Shaping an antibody Fv against acylphosphatase

The surface of acylphosphatase covered by this antibody Fv combined a loop rich in glutamine and methionine, an acidic turn containing a proline, a helix bearing arginines and an aspartate, and the end of the chain. All structures and binding effects described here were predicted by computation, and none was measured.

The target sequence was: MIKQIKIKVYGQVQMVMFRDSVRRQAKKLGLTGWVKNEPDDTVQIFAEGDEEGLKELVKWCYNGPVLARVDKIDVEWGEATGKFDKFKIE

The starting Fv was: VH: EVQLLESGGGLVQPGGSLRLSCAASGFTFSYYAMYWVRQAPGKGLEWVSSISTGGGNIYYADSVKGRFTISRDNSKNTLYLQMNSLRAEDTAVYYCAREFVSGDITTLSYWGQGTLVTVSS VL: DIQMTQSPSSLSASVGDRVTITCRASQSVEDFVNWYQQKPGKAPKLLIYAASGLQSGVPSRFSGSGSGTDFTLTISSLQPEDFATYYCQQDIEIPLTFGQGTKLEIK

Co-folded model of the target and the binder:
Amino acid sequence: MIKQIKIKVYGQVQMVMFRDSVRRQAKKLGLTGWVKNEPDDTVQIFAEGDEEGLKELVKWCYNGPVLARVDKIDVEWGEATGKFDKFKIE
Amino acid sequence: EVQLLESGGGLVQPGGSLRLSCAASGFTFSYYAMYWVRQAPGKGLEWVSSISTGGGNIYYADSVKGRFTISRDNSKNTLYLQMNSLRAEDTAVYYCAREFVSGDITTLSYWGQGTLVTVSS
Amino acid sequence: DIQMTQSPSSLSASVGDRVTITCRASQSVEDFVNWYQQKPGKAPKLLIYAASGLQSGVPSRFSGSGSGTDFTLTISSLQPEDFATYYCQQDIEIPLTFGQGTKLEIK
């Protein structure tokens, strides 16, 4: 089932290769969308793809890359838009 | 066009203090992590400090920890470096830098012209 | 911390020569290596990102290769404006670290 997810990641998550690592994970999982830094020190992820792949991405985000400290994540599920053909860092 | 302009360098005695500024224009400053990199005369490049978009995540090189404070004011599009307890080995040109972001990678590609800090008796 | 070791530390070459500069990381940095050019009195300029990506506006005579621990910057046909100091840099982890630099001089 193709779904959409928005993930907001809190903690020491900028400048620790978080965005680059998310892109690599999304590519492995066949997901499309984007990841970016937000002005409030968070990382925002928007991903579309198979529901099981999206669940795996959420699971990975609880830990993130080695240098990150993830304090919490907020997850919102939705319907896929179909607007993305790859996963980018923004 | 992305522009970064450092200021505030000068001559200071050991143990003194100095505050550097980096004025940013041509981009939405609050969306980018920012960096200070220095270069001693005739020497190579050394990363000094970095700061997240909102200022909540801050990193320092061991050589400056406890003496230097990085900060930013997103309403003024300005990055700062407060340098206290200065030593002769802090003598360098100080560059501010912004990360480059593309769909595939992040890296440092936008640099200011630098401001010289000289710590001498 | 990851040390980046460049060689040679200096190099003399003539216009038209093929020049190769190497950089070795003390541990794997995957492809998270950048190359910078710096001319006297100027800020560094990014040439190569992600080991082999050519930055916009950089002449195609510059190329990068490598992964893991061993990386190479190549200038295929040296031009007068290429005499500068070159730095490699890893950005896989904090602290960000640079090589010691390679000064390229006219022969």

Numbering runs sequentially along each chain. Binder residues are labelled heavy-chain or light-chain, and each mutant was compared with the incumbent, the best design up to that point.

The predicted outcome of heavy-chain S52H with light-chain I92L was a large loss of binding. Heavy-chain Ser52, in CDR-H2, had rested against target Gln14 and hydrogen-bonded to target Asp41, while light-chain Ile92 only grazed the target. The mutant could not be placed reliably, but histidine may have been too large for the serine's niche.

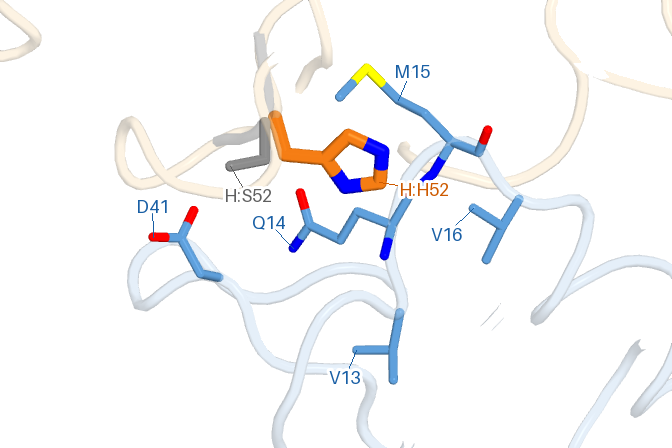
Heavy-chain S52H overlaid on the earlier pose, with the old side chain gray, the new one orange, and target residues including Gln14 and Asp41 blue. Dashes in these pictures mark polar contacts in a single prediction; the description keeps to bonds found in a majority of the models.

Incorporating heavy-chain I51R and N57D was expected to reduce affinity sharply. Heavy-chain Asn57 had hydrogen-bonded to the backbone of target Gly11, whereas heavy-chain Ile51 made little contact. No dependable complex emerged. An aspartate near target Asp41 could have been repelled, or the arginine could have disturbed the loop's base.

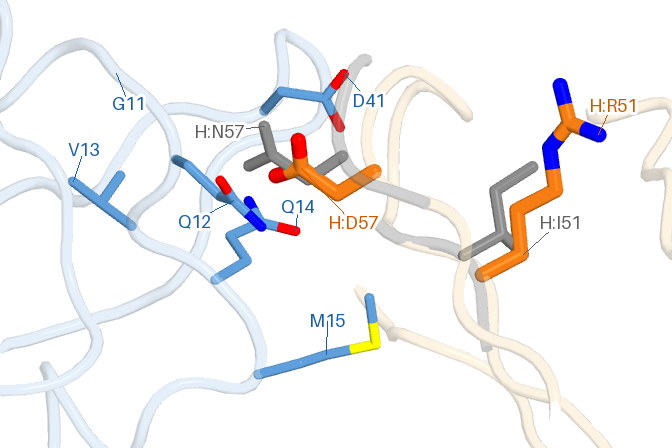
Heavy-chain N57D and I51R with target Gly11, Gln12, Met15 and Asp41.

Our model estimated that heavy-chain N57R and T106S greatly diminished binding. The arginine traded the bond to target Gly11 for one to Gln12 and reached Met15, while the serine gave up only faint contacts. These modest changes did not explain so large a loss.

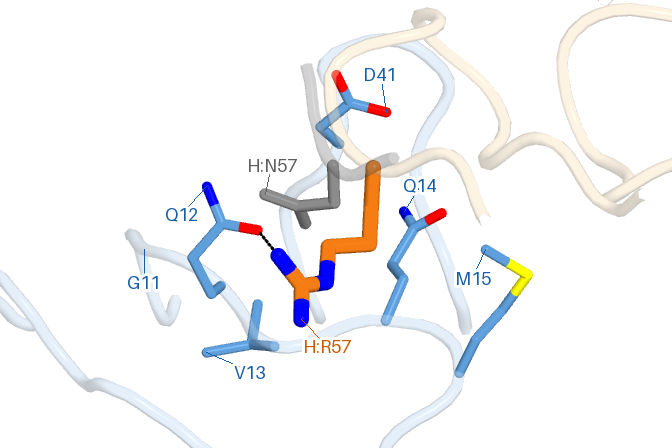
Heavy-chain N57R with target Gly11, Gln12 and Met15.

Under heavy-chain S52R and V101Y, predicted affinity moved steeply downward. Heavy-chain Val101, in CDR-H3, had lain against target Ile89 and Glu90, and heavy-chain Ser52 against target Gln14. Either larger replacement could have crowded the interface, though there was no trustworthy structure to check.

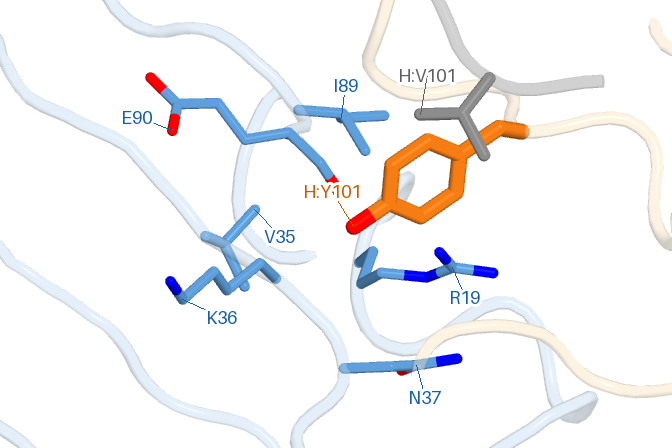
Heavy-chain V101Y overlaid on the earlier pose, near target Arg19, Ile89 and Glu90.

Applied to the incumbent, heavy-chain S52F and I105M strongly disfavored modelled binding. The mutant's placement was uncertain. Heavy-chain Ile105 had only brushed target Asp20 and Ile89, so suspicion fell on the phenylalanine, which added bulk and lacked a hydroxyl for target Asp41.

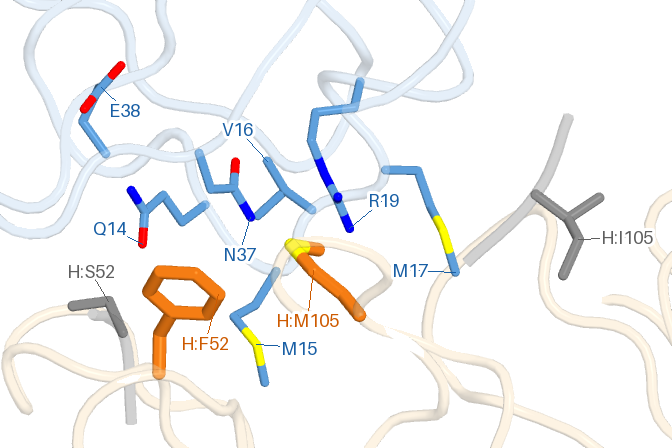
Heavy-chain S52F and I105M with target Gln14, Met15 and Arg19.

For heavy-chain I51W and N57Y with light-chain D91P and E93I, the computed outcome was a large loss. Of the replaced residues, only heavy-chain Asn57 had made substantial contact, at target Gly11 and Gln12. Without a credible complex, no single substitution could be blamed.

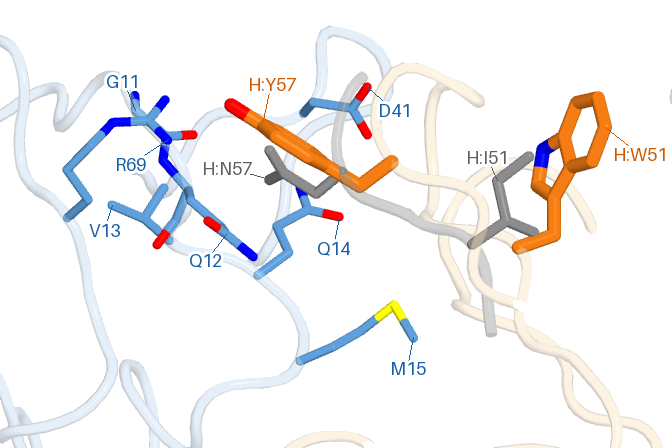
Heavy-chain N57Y and I51W with target Gly11, Gln12 and Met15.

Incorporating heavy-chain N57Y and light-chain I94Y was predicted to boost affinity, and this mutant became the incumbent. Heavy-chain Tyr57 kept the hydrogen bond to target Gly11 and spread against Gly11, Gln12 and Asp41. Light-chain Tyr94 pressed on target Met15 and bonded to its backbone, where isoleucine had hardly reached. Heavy-chain Tyr59 and Glu99 also gained hydrogen bonds to target Gln12 and Asn37, respectively. The rings plausibly filled space around the target loop, and N57Y's earlier failure probably reflected its companions.

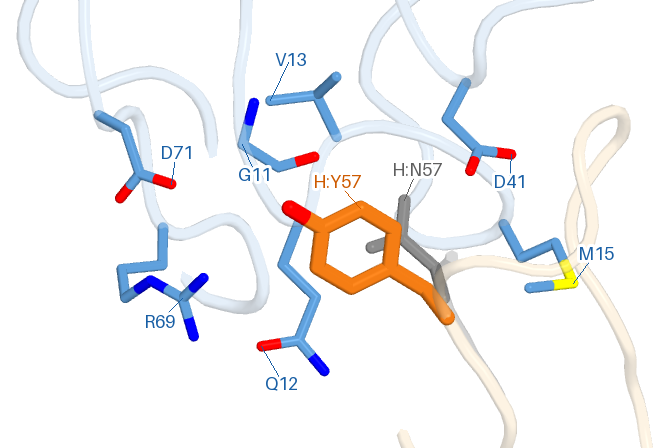
Heavy-chain N57Y with target Gly11, Gln12 and Asp41.

Our model estimated that heavy-chain T53Y, Y57W, Y59L and V101E severely diminished binding. Heavy-chain Thr53 had hydrogen-bonded to target Gln14 and the backbones of Glu38 and Asp41; tyrosine bonded to target Arg19 and Asn37 instead. The other substitutions gave up bonds to target Gly11 and Gln12 and packing against Ile89, which the new contacts apparently could not repay.

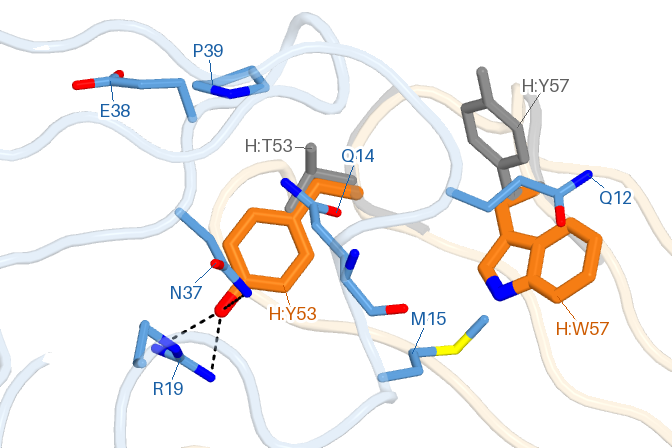
Heavy-chain T53Y and Y57W with target Gln12, Gln14, Arg19 and Asn37.

Under heavy-chain T53N and T106Q, computed affinity fell a long way. No convincing binding geometry was found. Heavy-chain Thr106 had only skimmed target Arg19, so the likelier cause was losing the close fit of heavy-chain Thr53 against the acidic turn.

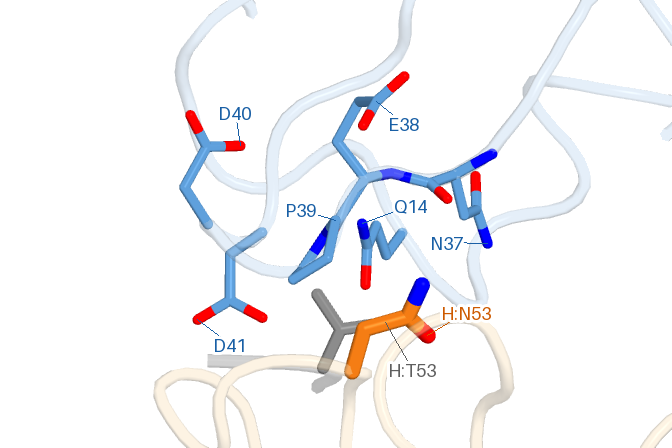
Heavy-chain T53N with target Gln14, Glu38, Pro39 and Asp41.

Applied to the incumbent, heavy-chain Y57L and light-chain Y94F were roughly binding-neutral in the model, and were not kept. Both new side chains leaned on target Met15, while hydrogen bonds to target Gly11, Gln12 and the Met15 backbone disappeared. Nonpolar packing around the methionine may have compensated.

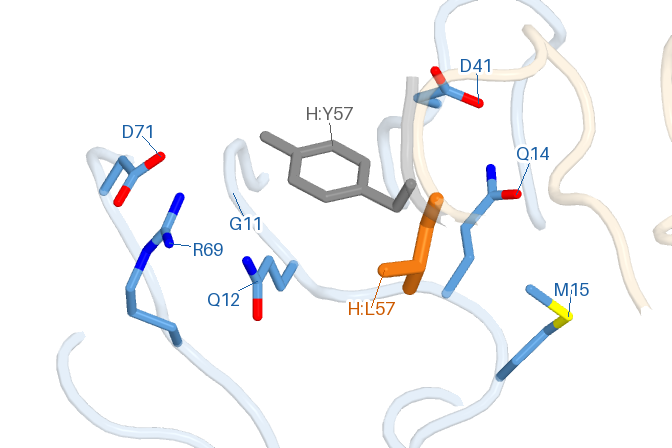
Heavy-chain Y57L with target Gly11, Gln12 and Met15.

The predicted outcome of heavy-chain T53S with light-chain Y94V was a loss. Serine still bonded to target Gln14 but let go of Glu38, Pro39 and Asp41, and valine fell short of target Met15. Both smaller residues seemed to underfill their sites, and a new backbone bond from heavy-chain Thr106 to target Asp20 did not make up for it.

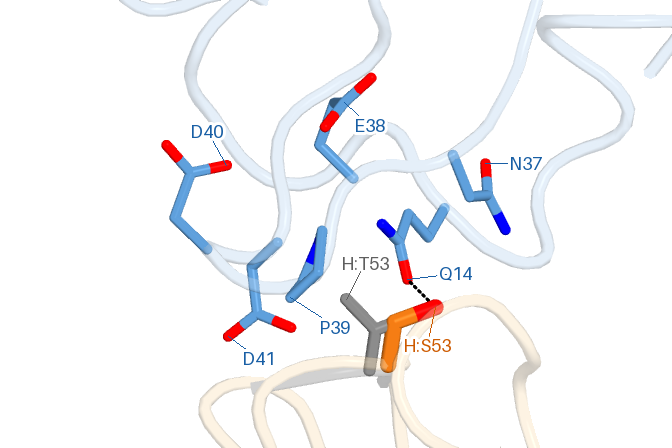
Heavy-chain T53S with target Gln14, Pro39 and Asp41.

Incorporating heavy-chain I51V, S52K, G54S and G55I was expected to reduce affinity drastically. Heavy-chain Gly54 and Gly55 had offered their backbones to target Asp41, with the former also bonding to target Pro39. Glycine permits tight turns, so replacing it may have distorted the loop, although the lysine was equally suspect and the complex could not be modelled with confidence.

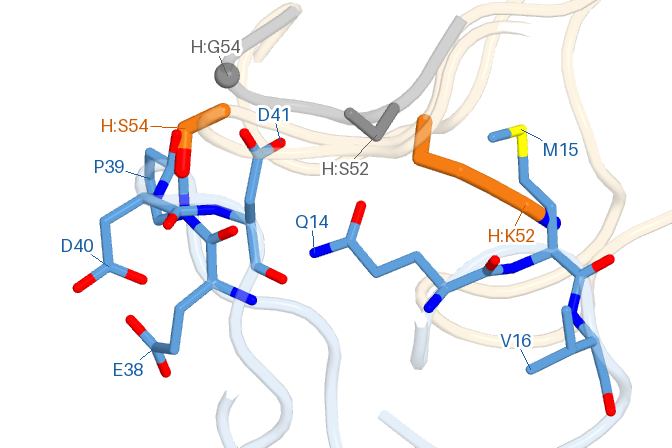
Heavy-chain S52K and G54S overlaid on the earlier pose, near target Gln14, Pro39 and Asp41.

Our model estimated that heavy-chain T53Y and Y57L greatly weakened binding. The Fv found no clear seat on the target. Since the leucine had been tolerated in another pairing, the bulky replacement for heavy-chain Thr53 at the acidic turn was the more probable cause.

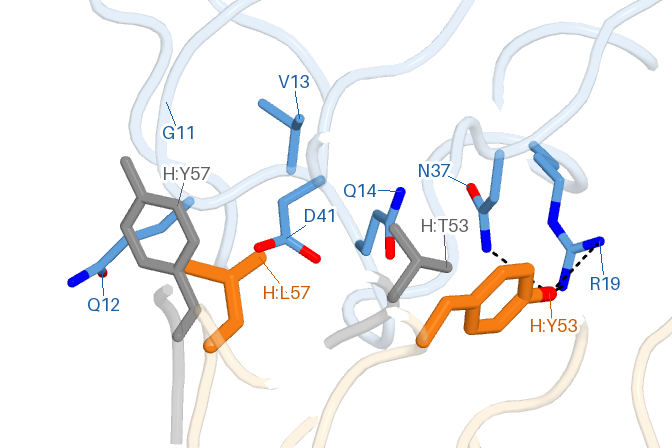
Heavy-chain T53Y and Y57L with target Gly11, Gln14, Asn37 and Asp41.

Under heavy-chain G103D and light-chain P95R, predicted affinity moved upward, and both were carried forward. Heavy-chain Gly103 had made only glancing contact in the incumbent. The aspartate formed a salt bridge with target Lys86, lay against Lys88 and bonded through its backbone to Arg23. An acid seemed to suit this basic patch, though light-chain Arg95, which made no lasting contact, could have helped indirectly.

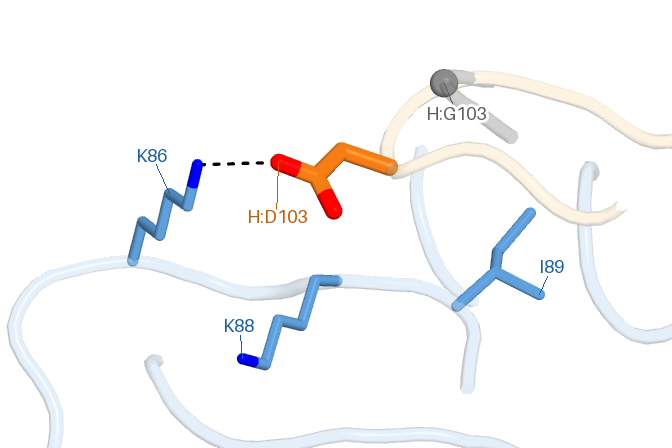
Heavy-chain G103D with target Lys86, Lys88 and Ile89.

Applied to that incumbent, heavy-chain G56S, V101T and T106D with light-chain D91N favored modelled binding, and all were kept. Heavy-chain Ser56 retained the backbone bond to target Asp41 and added a side-chain bond and packing. Heavy-chain Thr101 stayed on target Ile89, heavy-chain Asp106 lost the threonine's contacts with target Arg19, Asp20 and Ile89, and light-chain Asn91 remained marginal. Meanwhile, heavy-chain Glu99 engaged target Met15, and heavy-chain Asp103 moved its salt bridge from target Lys86 to Arg23. The added hydroxyl was an appealing explanation, but it was never tested alone.

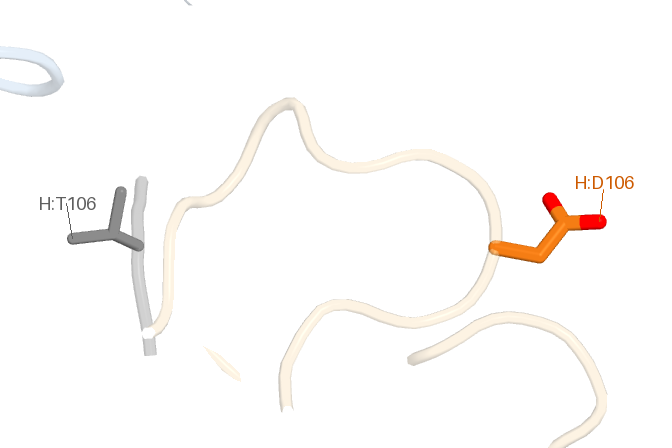
Heavy-chain T106D, with the old binder overlaid on the new pose.

The computed outcome of heavy-chain Y59S and D103Y was a loss of binding. Serine gave up the old ring's packing on target Met15 and its bond to Gln12. Heavy-chain Tyr103, being uncharged, could not keep the salt bridge to target Arg23 and scarcely met Ile89. Either change could have been responsible.

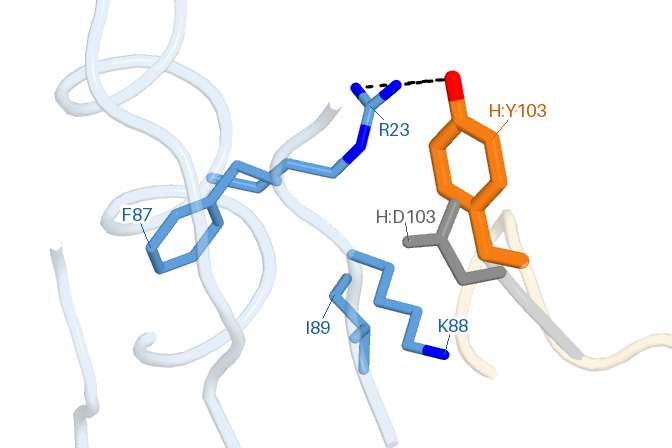
Heavy-chain D103Y with target Arg23, Lys88 and Ile89.

Incorporating heavy-chain A33I, Y35N and D103R with light-chain D31G was predicted to reduce affinity. Heavy-chain Ile33 still touched target Met15, but heavy-chain Asn35 lost the tyrosine's contact there. Heavy-chain Arg103 paired with target Asp20 while sitting close to the like-charged Arg23, and removing light-chain Asp31 erased a salt bridge to target Arg24. Poorer charge matching along the helix probably contributed.

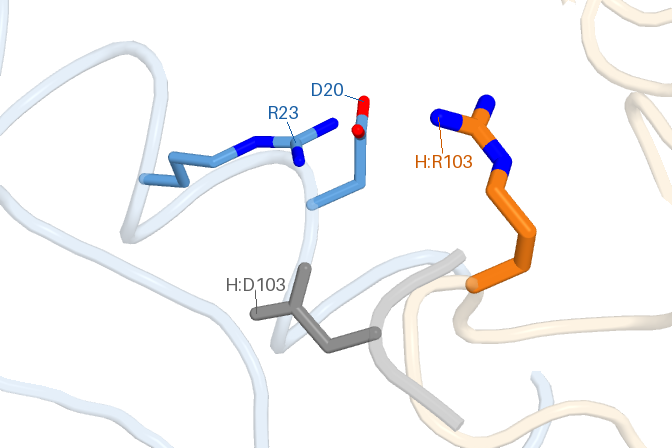
Heavy-chain D103R near target Asp20 and Arg23, with the old binder overlaid on the new pose.

Our model estimated that heavy-chain S30A and S102D left binding about unchanged, so the incumbent stayed. Alanine rested on target Pro39 as serine had. Heavy-chain Ser102 had hydrogen-bonded to target Asp20; the aspartate bonded there through its backbone and gained a salt bridge to target Arg23, but brought its charge near Asp20. Attraction and repulsion may have cancelled.

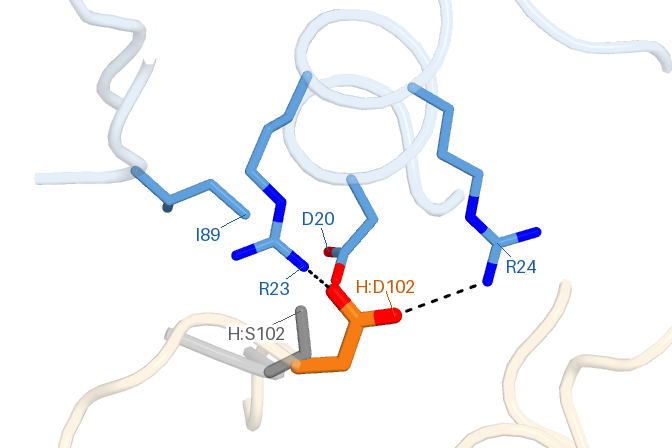
Heavy-chain S102D with target Asp20, Arg23 and Arg24.

The best design overall carried heavy-chain G56S, N57Y, V101T, G103D and T106D with light-chain D91N, I94Y and P95R. It was predicted to bind far better than the starting Fv, through a confidently modelled interface.

Its sequence was: VH: EVQLLESGGGLVQPGGSLRLSCAASGFTFSYYAMYWVRQAPGKGLEWVSSISTGGSYIYYADSVKGRFTISRDNSKNTLYLQMNSLRAEDTAVYYCAREFTSDDIDTLSYWGQGTLVTVSS VL: DIQMTQSPSSLSASVGDRVTITCRASQSVEDFVNWYQQKPGKAPKLLIYAASGLQSGVPSRFSGSGSGTDFTLTISSLQPEDFATYYCQQNIEYRLTFGQGTKLEIK

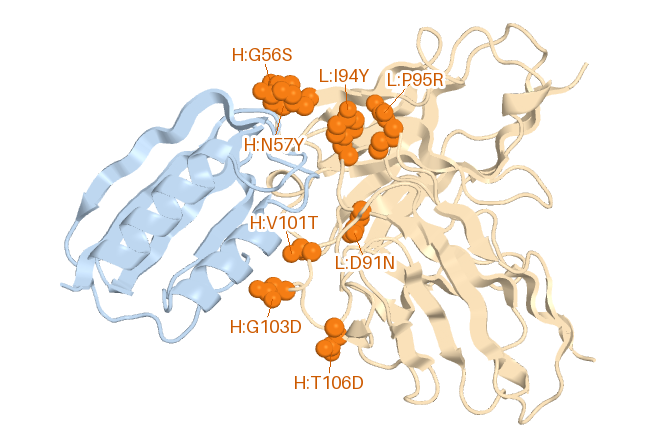
The whole final complex, with the target pale blue, the binder pale orange and side chains that differ from the start as orange spheres.

The predictions favored a compact CDR-H2 wrapped around target Asp41 and Gln14, built from heavy-chain Ser52, Thr53, Gly54, Gly55 and Ser56, whose hydroxyls and backbone supplied hydrogen bonds. Around target Met15 and its loop, they favored broad packing surfaces, with tyrosines at heavy-chain positions 35, 57 and 59 and light-chain position 94, although leucine and phenylalanine together did about as well at the last two. Facing target Arg23 and Arg24, they favored acids at heavy-chain position 103 and light-chain position 31.

Because substitutions always came in groups, the cautions remained inferences. The predictions argued against enlarging heavy-chain Ser52, replacing heavy-chain Thr53, swapping the rings around target Met15 for side chains too short to reach it, and placing positive charge beside target Arg23.